# Reviewing a nanobody against a lysozyme inhibitor

The surface this nanobody covered was a helix near the end of the target chain, with the short tail beyond it and a neighbouring patch. The target is an inhibitor of vertebrate lysozyme family protein from an unclassified Roseateles. All structures and outcomes here were computed, and no affinity was measured.

Target sequence: MNLKNCLLRALFVLACSTSLSAHADYAWDLLKRPEFKSAYLKVLGPKASQSWIAKLLGPSEQATRTTIGGEEYIFANSCKPHACDTDNLAIAFGLVSKQVFVLLHEDSGTNVLFGAPPVAVKAEIEAYYLKSFVAR

Starting nanobody: EVQLQESGGGLVQAGGSLRLSCAASGSISTNDYMGWYRQAPGKQREVVAVISSGGTAYYVDSVKGRFTISRDNAKNTVYLQMNSLKPEDTAVYYCNVKRRSRSTEQEWGKGTLVTVSS

In silico complex, binder last:
Amino acid sequence: MNLKNCLLRALFVLACSTSLSAHADYAWDLLKRPEFKSAYLKVLGPKASQSWIAKLLGPSEQATRTTIGGEEYIFANSCKPHACDTDNLAIAFGLVSKQVFVLLHEDSGTNVLFGAPPVAVKAEIEAYYLKSFVAR
Amino acid sequence: EVQLQESGGGLVQAGGSLRLSCAASGSISTNDYMGWYRQAPGKQREVVAVISSGGTAYYVDSVKGRFTISRDNAKNTVYLQMNSLKPEDTAVYYCNVKRRSRSTEQEWGKGTLVTVSS
């Protein structure tokens, strides 16, 4: 691949340090937004004492965007290193409302939903969770 | 142990419909997730749809709007309504149940063949 092709692709790949990669490409990129970080840690409360939840540096797929009720949301996932089948989460972040919702699963527990999402957002984060961690 | 019995497969023309059923038998507690997967010849098995015990469903994009998954918890049965079938839907369809505890336990059906002719 020559240098010109790398520059063209850099606009779409955060790993190539593209300028527009300030958009959240992965769960950890959301933490770079002060409004997200503040809301995220607040809705998780004591759960944020766990490093894999607070830092979001575990495995993560590229985030997606979905419009719900006229508002654009970023959906992202993450899991605990070496325990992705038992300790995992999905995040919905509203780009207008600045609200954060989290669906968290921990070992031997049930799914817990944080942030009290509206019905339509709840349905979408649940479907996203199934795609991320159940449908394989 | 749990046994899964699929039914409803067969040969259908493109644009047609089929309804798959899968009943779980044996001594069964609550299944957290039930689903349908498919495997076309020479391809890896792929998810078609998954439904939680609360009724939330996920669909692969290629079937969204055409297929509907549902479940009857009292009968421990999952259904797949397949409408507007296409030749690319031709595959062996497998029923799957998952129970989540410390690890995910799962069971697979033996599969039912769906053939969609053009």

Numbering runs sequentially along each chain, without an antibody scheme. Initially, the binder's Tyr33 (CDR1) and Thr56 and Tyr58 (CDR2) lay against the helix, framework Val47 and CDR2 Val50 met the tail, and Arg100 reached in from CDR3. Each variant changed the best binder design so far and was compared with it.

## Arginine 100 to tyrosine, glutamate 105 to threonine, glutamine 106 to histidine

Arg100 rested against target His105 and hydrogen-bonded to Tyr129, while its CDR3 neighbours Glu105 and Gln106 had no lasting contacts. The variant was a poorer predicted binder and was dropped. Tyr100 kept both interactions, Thr105 stayed free, and binder His106 grazed target Val134 and Arg136, so the contacts did not explain the decline.

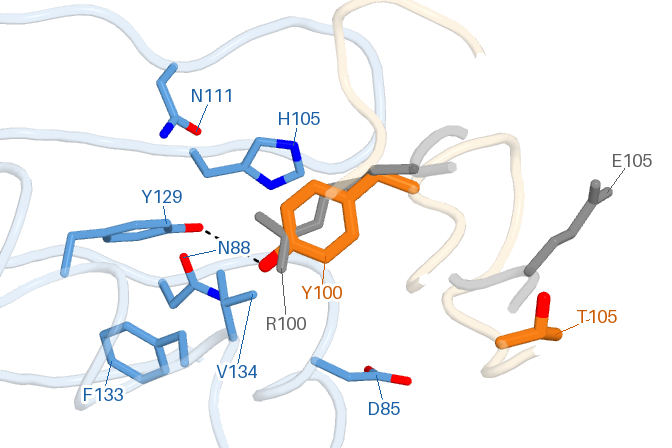
Arginine 100 to tyrosine and glutamate 105 to threonine, with target His105 and Tyr129; old side chains are gray, new ones orange and target residues blue. The close-ups each come from a single predicted structure, whose polar contacts are dashed; only those that persist from model to model count as bonds in the text.

## Alanine 57 to valine, tyrosine 58 to tryptophan, arginine 100 to aspartate

In CDR2, Ala57 brushed target Ala127 and Leu130, and Tyr58 covered Leu130, Lys131 and Ala135. Arg100 held target His105 and Tyr129. These changes were predicted to be tolerated, without gain, and were not kept. Val57 and Trp58 preserved their predecessors' contacts. Asp100 only skimmed target His105, suggesting that the bond to Tyr129 was dispensable.

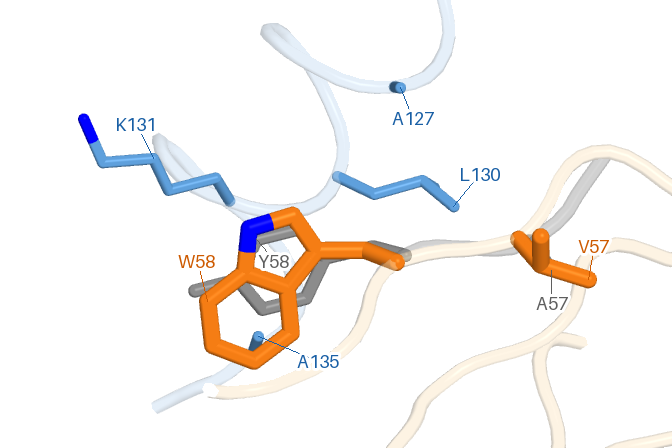
Tyrosine 58 to tryptophan and alanine 57 to valine, beside target Leu130 and Lys131.

## Threonine 56 to alanine, arginine 100 to phenylalanine, serine 101 to threonine

Thr56 hydrogen-bonded to target Glu126 and touched Leu130, Arg100 met His105 and Tyr129, and Ser101 grazed Asp107 and Ser108. Computed binding went up, and all three changes were carried forward.

Ala56 still touched target Glu126, Phe100 lay against Asp85 and Val134, and Thr101 remained peripheral. Binder Lys98 gained hydrogen bonds to the backbone of target Val134 and Arg136, and binder Thr104 gained one to Asp85. A better-seated CDR3 may have helped, though no single change could be credited.

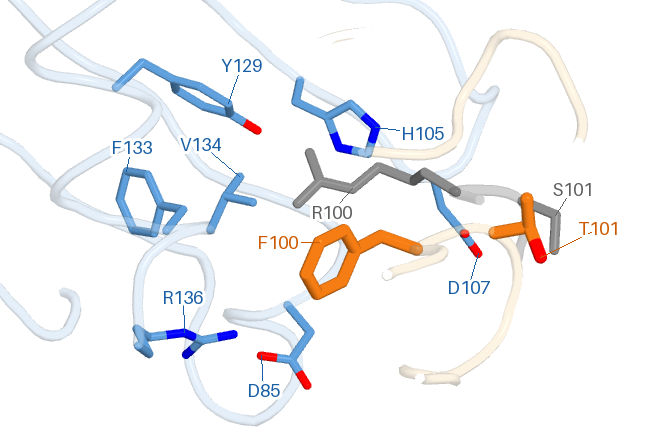
Arginine 100 to phenylalanine and serine 101 to threonine, near target Asp85 and Val134.

## Phenylalanine 100 to leucine

Phe100 pressed against target Asp85 and Val134. Leucine proved a better predicted binder and was retained. It only lightly touched target Asp85, Thr86, His105, Tyr129, Phe133 and Val134, so tighter packing was not evident. Perhaps the smaller, flexible side chain fitted this partly nonpolar patch with less strain.

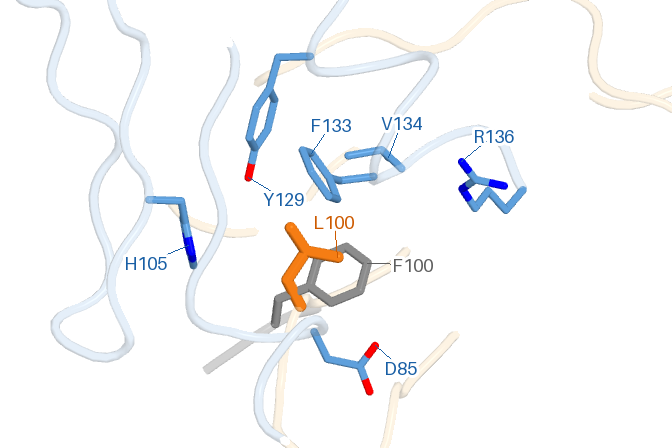
Phenylalanine 100 to leucine, among target His105, Tyr129 and Phe133.

## Threonine 104 to glycine

Thr104, in CDR3, hydrogen-bonded to target Asp85. Computed binding hardly moved, and threonine stayed. Glycine made no lasting contact, but binder Asn31, Lys98 and Leu100 settled against target Thr110, Val134 and Tyr129, respectively, possibly compensating.

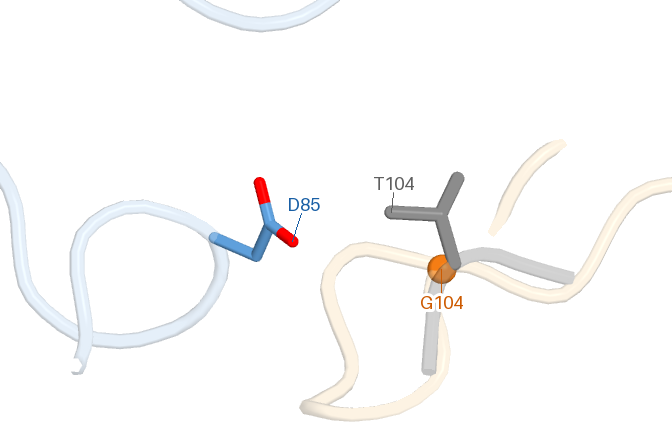
Threonine 104 to glycine, beside target Asp85.

## Tyrosine 58 to leucine, leucine 100 to tyrosine, threonine 104 to isoleucine

Tyr58 covered target Leu130, Lys131 and Ala135, Leu100 skimmed the patch around Phe133, and Thr104 bonded to Asp85. The combination was predicted to be severely damaging and was discarded. No reliable binding arrangement emerged, leaving ring loss at 58 and added bulk at 100 as untested explanations.

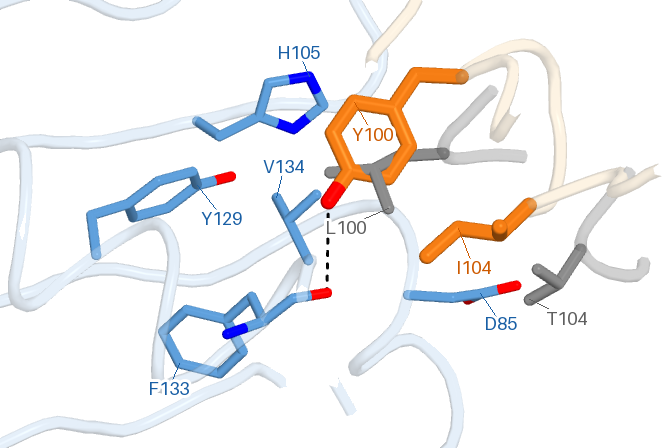
Leucine 100 to tyrosine and threonine 104 to isoleucine, near target Asp85 and Phe133.

## Alanine 56 to threonine, leucine 100 to phenylalanine, threonine 104 to valine

Ala56 touched target Glu126, Leu100 sat loosely near Phe133, and Thr104 bonded to Asp85. Computed binding fell sharply, so none was kept. Thr56 regained its bond to target Glu126, and Phe100 met His105 and Val134. However, Val104 touched Asp85 without a hydroxyl to offer, and binder Lys98 lost its backbone bond to target Val134. Disturbing CDR3 probably outweighed the restored bond.

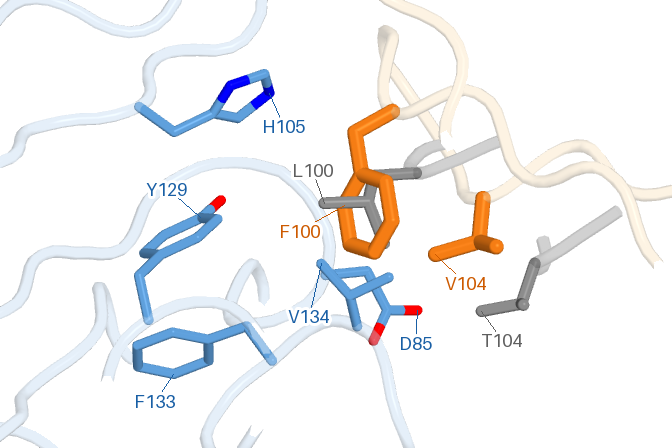
Leucine 100 to phenylalanine and threonine 104 to valine, with target Asp85 and Val134.

## Asparagine 31 to lysine, threonine 101 to serine, glutamate 105 to threonine

Asn31, in CDR1, hydrogen-bonded to the backbone of target Gly109. Thr101 grazed Asp85 and Thr86, and binder Glu105 had no stable partner. Together these changes were expected to enhance affinity, and they entered the best design so far.

Lys31 lay against target Gly109, positions 101 and 105 behaved as before, and binder Leu100 now packed against Phe133. That packing may have helped, as might a more positive binder near the target's aspartates.

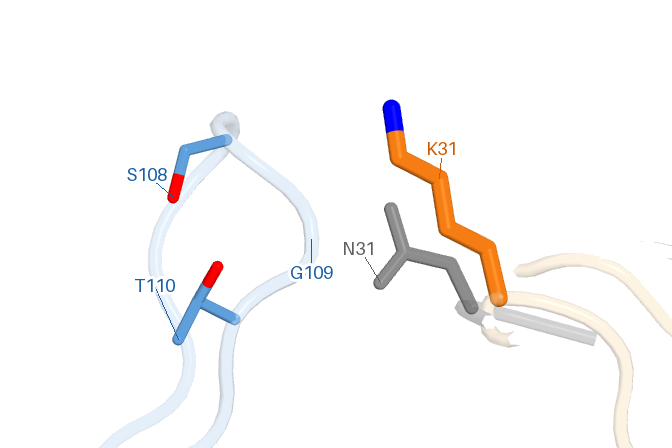
Asparagine 31 to lysine, beside target Gly109.

## Tyrosine 33 to leucine, valine 50 to phenylalanine, lysine 98 to histidine

Tyr33 and Val50 shared target Leu130 and Val134, Val50 also met Ala135, and Lys98 bonded to the backbone of Val134 and Arg136. This was a far poorer predicted binder and was rejected. It had no dependable placement, plausibly because three central side chains changed shape at once.

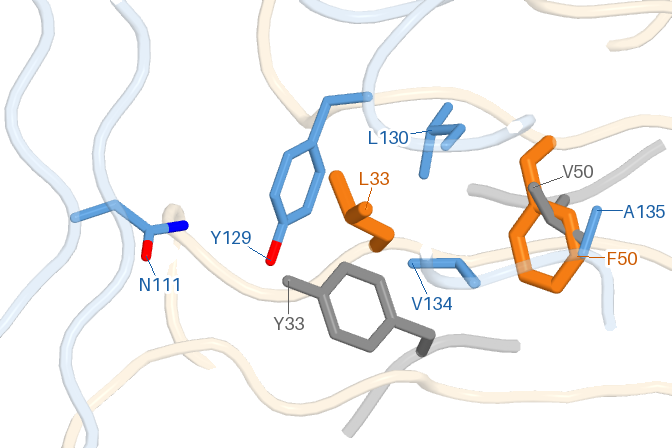
Valine 50 to phenylalanine and tyrosine 33 to leucine, near target Leu130 and Val134.

## Tyrosine 58 to asparagine, lysine 98 to glutamate, arginine 102 to serine

Tyr58 spanned target Ala127, Leu130, Lys131 and Ala135. Lys98 held the backbone at the chain's end, and Arg102 brushed Thr86. The set was expected to reduce affinity greatly and was abandoned. No trustworthy complex was found. Glutamate cannot donate lysine's hydrogen bonds and asparagine covers less helix, so either could have contributed.

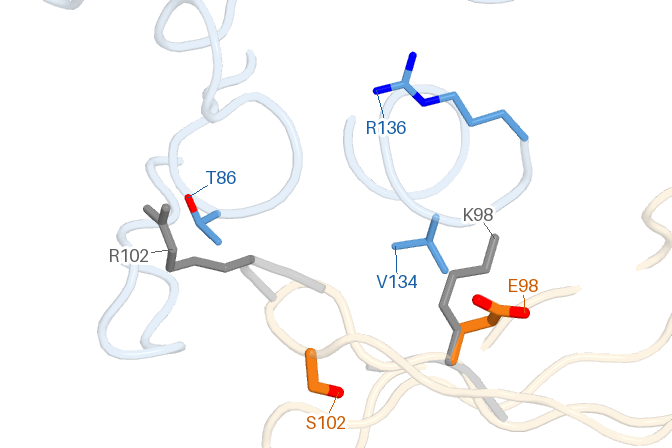
Lysine 98 to glutamate and arginine 102 to serine, overlaid on the earlier design's pose near target Thr86, Val134 and Arg136.

## Tyrosine 33 to tryptophan, valine 50 to asparagine, leucine 100 to serine

Tyr33 and Val50 covered target Leu130 and Val134, while Leu100 met Phe133. Computed binding dropped steeply, and the variant was set aside. Its position on the target was uncertain, but two polar replacements would plausibly suit this greasy face badly.

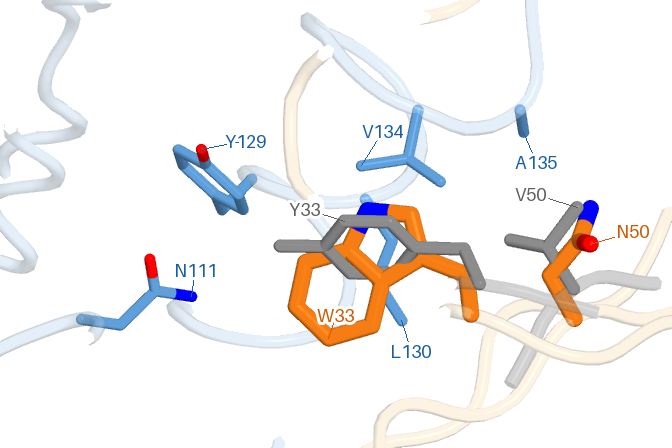
Tyrosine 33 to tryptophan and valine 50 to asparagine, near target Leu130 and Val134.

## Tyrosine 33 to asparagine, alanine 56 to valine, leucine 100 to phenylalanine

Tyr33 lay on target Leu130 and Val134, Ala56 on Glu126, and Leu100 on Phe133. The changes were predicted to be highly damaging and were not adopted. No convincing arrangement appeared. Phenylalanine had already trailed leucine, and losing the ring at 33 may have added to the cost.

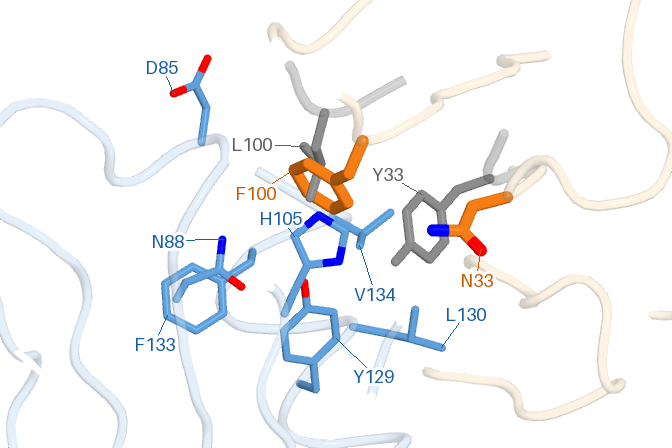
Leucine 100 to phenylalanine and tyrosine 33 to asparagine, near target Leu130 and Phe133.

## Tyrosine 33 to leucine

Tyr33 bridged target Leu130 and Val134. This change alone was expected to reduce affinity substantially, so tyrosine remained. Leu33 reached only Val134, and binder Leu100 lost its packing against target Phe133. Hydrophobicity alone apparently fell short, and since tryptophan had also fared poorly in combination, tyrosine's particular shape may matter.

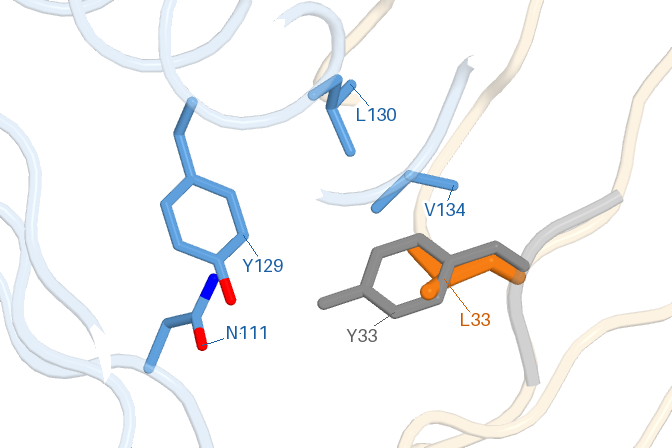
Tyrosine 33 to leucine, with target Leu130 and Val134.

## Lysine 31 to arginine

Lys31 rested on target Gly109. Arginine was predicted to be tolerated but no better, and lysine stayed. Arg31 hydrogen-bonded to the backbone of target Asp107 instead, suggesting that this edge accepted either long, positive side chain.

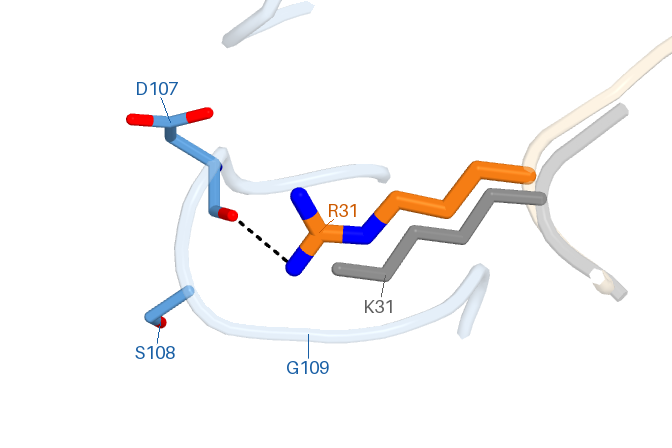
Lysine 31 to arginine, near target Asp107 and Gly109.

## Alanine 56 to tyrosine, tyrosine 58 to arginine, leucine 100 to phenylalanine

Ala56 touched target Glu126, Tyr58 lay along the helix, and Leu100 met Phe133. The result was a much poorer predicted binder and was discarded. It docked differently: Tyr56 met target Arg136, Arg58 bonded to the Leu130 backbone, and Phe100 reached Pro59, Cys79, Cys84 and Phe133. The altered CDR2 may no longer have fitted its original site.

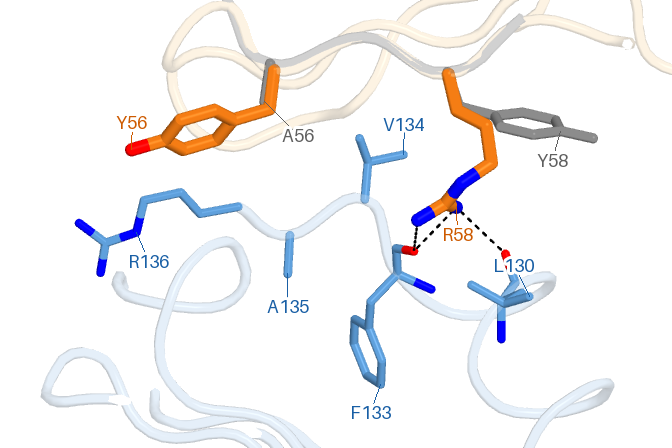
Tyrosine 58 to arginine and alanine 56 to tyrosine, with the old binder overlaid on the new pose near target Leu130 and Arg136.

## Lysine 31 to histidine, tyrosine 58 to tryptophan, leucine 100 to serine

Lys31 touched target Gly109, Tyr58 covered the helix, and Leu100 met Phe133. Computed binding went down markedly, and the changes were dropped. His31 touched target Thr110, Trp58 kept most helix contacts, Ser100 merely grazed His105, and binder Thr104 lost its bond to Asp85. Because Trp58 had appeared in a tolerated variant, serine was a likelier cause, though it was not isolated.

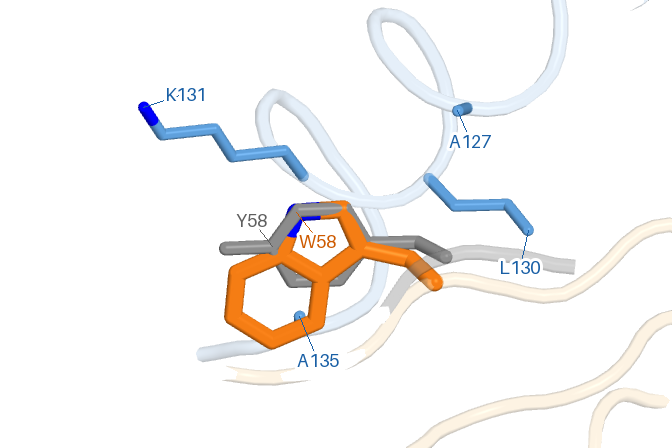
Tyrosine 58 to tryptophan, against target Leu130, Lys131 and Ala135.

## What the predictions favor

The best design overall carried Lys31, Ala56, Leu100 and Thr105. It was a far better predicted binder than the start, with a confidently modelled interface.

Final nanobody: EVQLQESGGGLVQAGGSLRLSCAASGSISTKDYMGWYRQAPGKQREVVAVISSGGAAYYVDSVKGRFTISRDNAKNTVYLQMNSLKPEDTAVYYCNVKRLSRSTTQEWGKGTLVTVSS

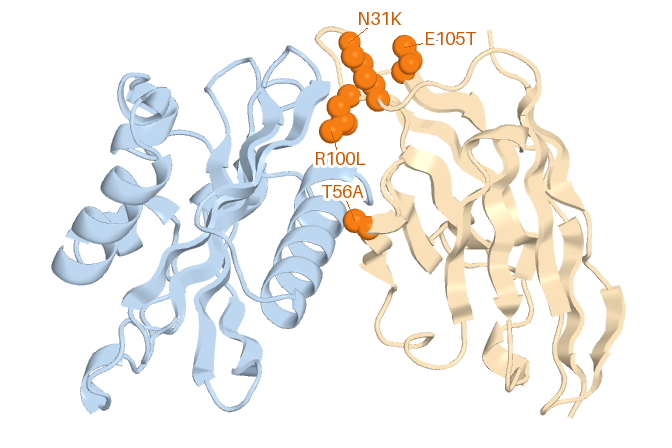
The whole final complex, with the target pale blue, the binder pale orange and side chains differing from the start as orange spheres.

The predictions favor nonpolar cover over target Leu130, Phe133, Val134 and Ala135. Binder Tyr33 had the clearest individual support, and leucine outperformed phenylalanine at 100. Valines at 47 and 50 and an aromatic ring at 58 completed that cover, while Lys98 supplied hydrogen bonds to the target's terminal backbone. Evidence for these came only from contacts and combined changes.

The edges appeared more forgiving: lysine or arginine served at 31, alanine sufficed at 56, and Thr104's bond to target Asp85 was optional. The computed results argue against replacing Tyr33 or restoring a ring at 100 and, less certainly, against serine at 100, polar or bulky residues at 50, non-aromatic residues at 58, and losing Lys98.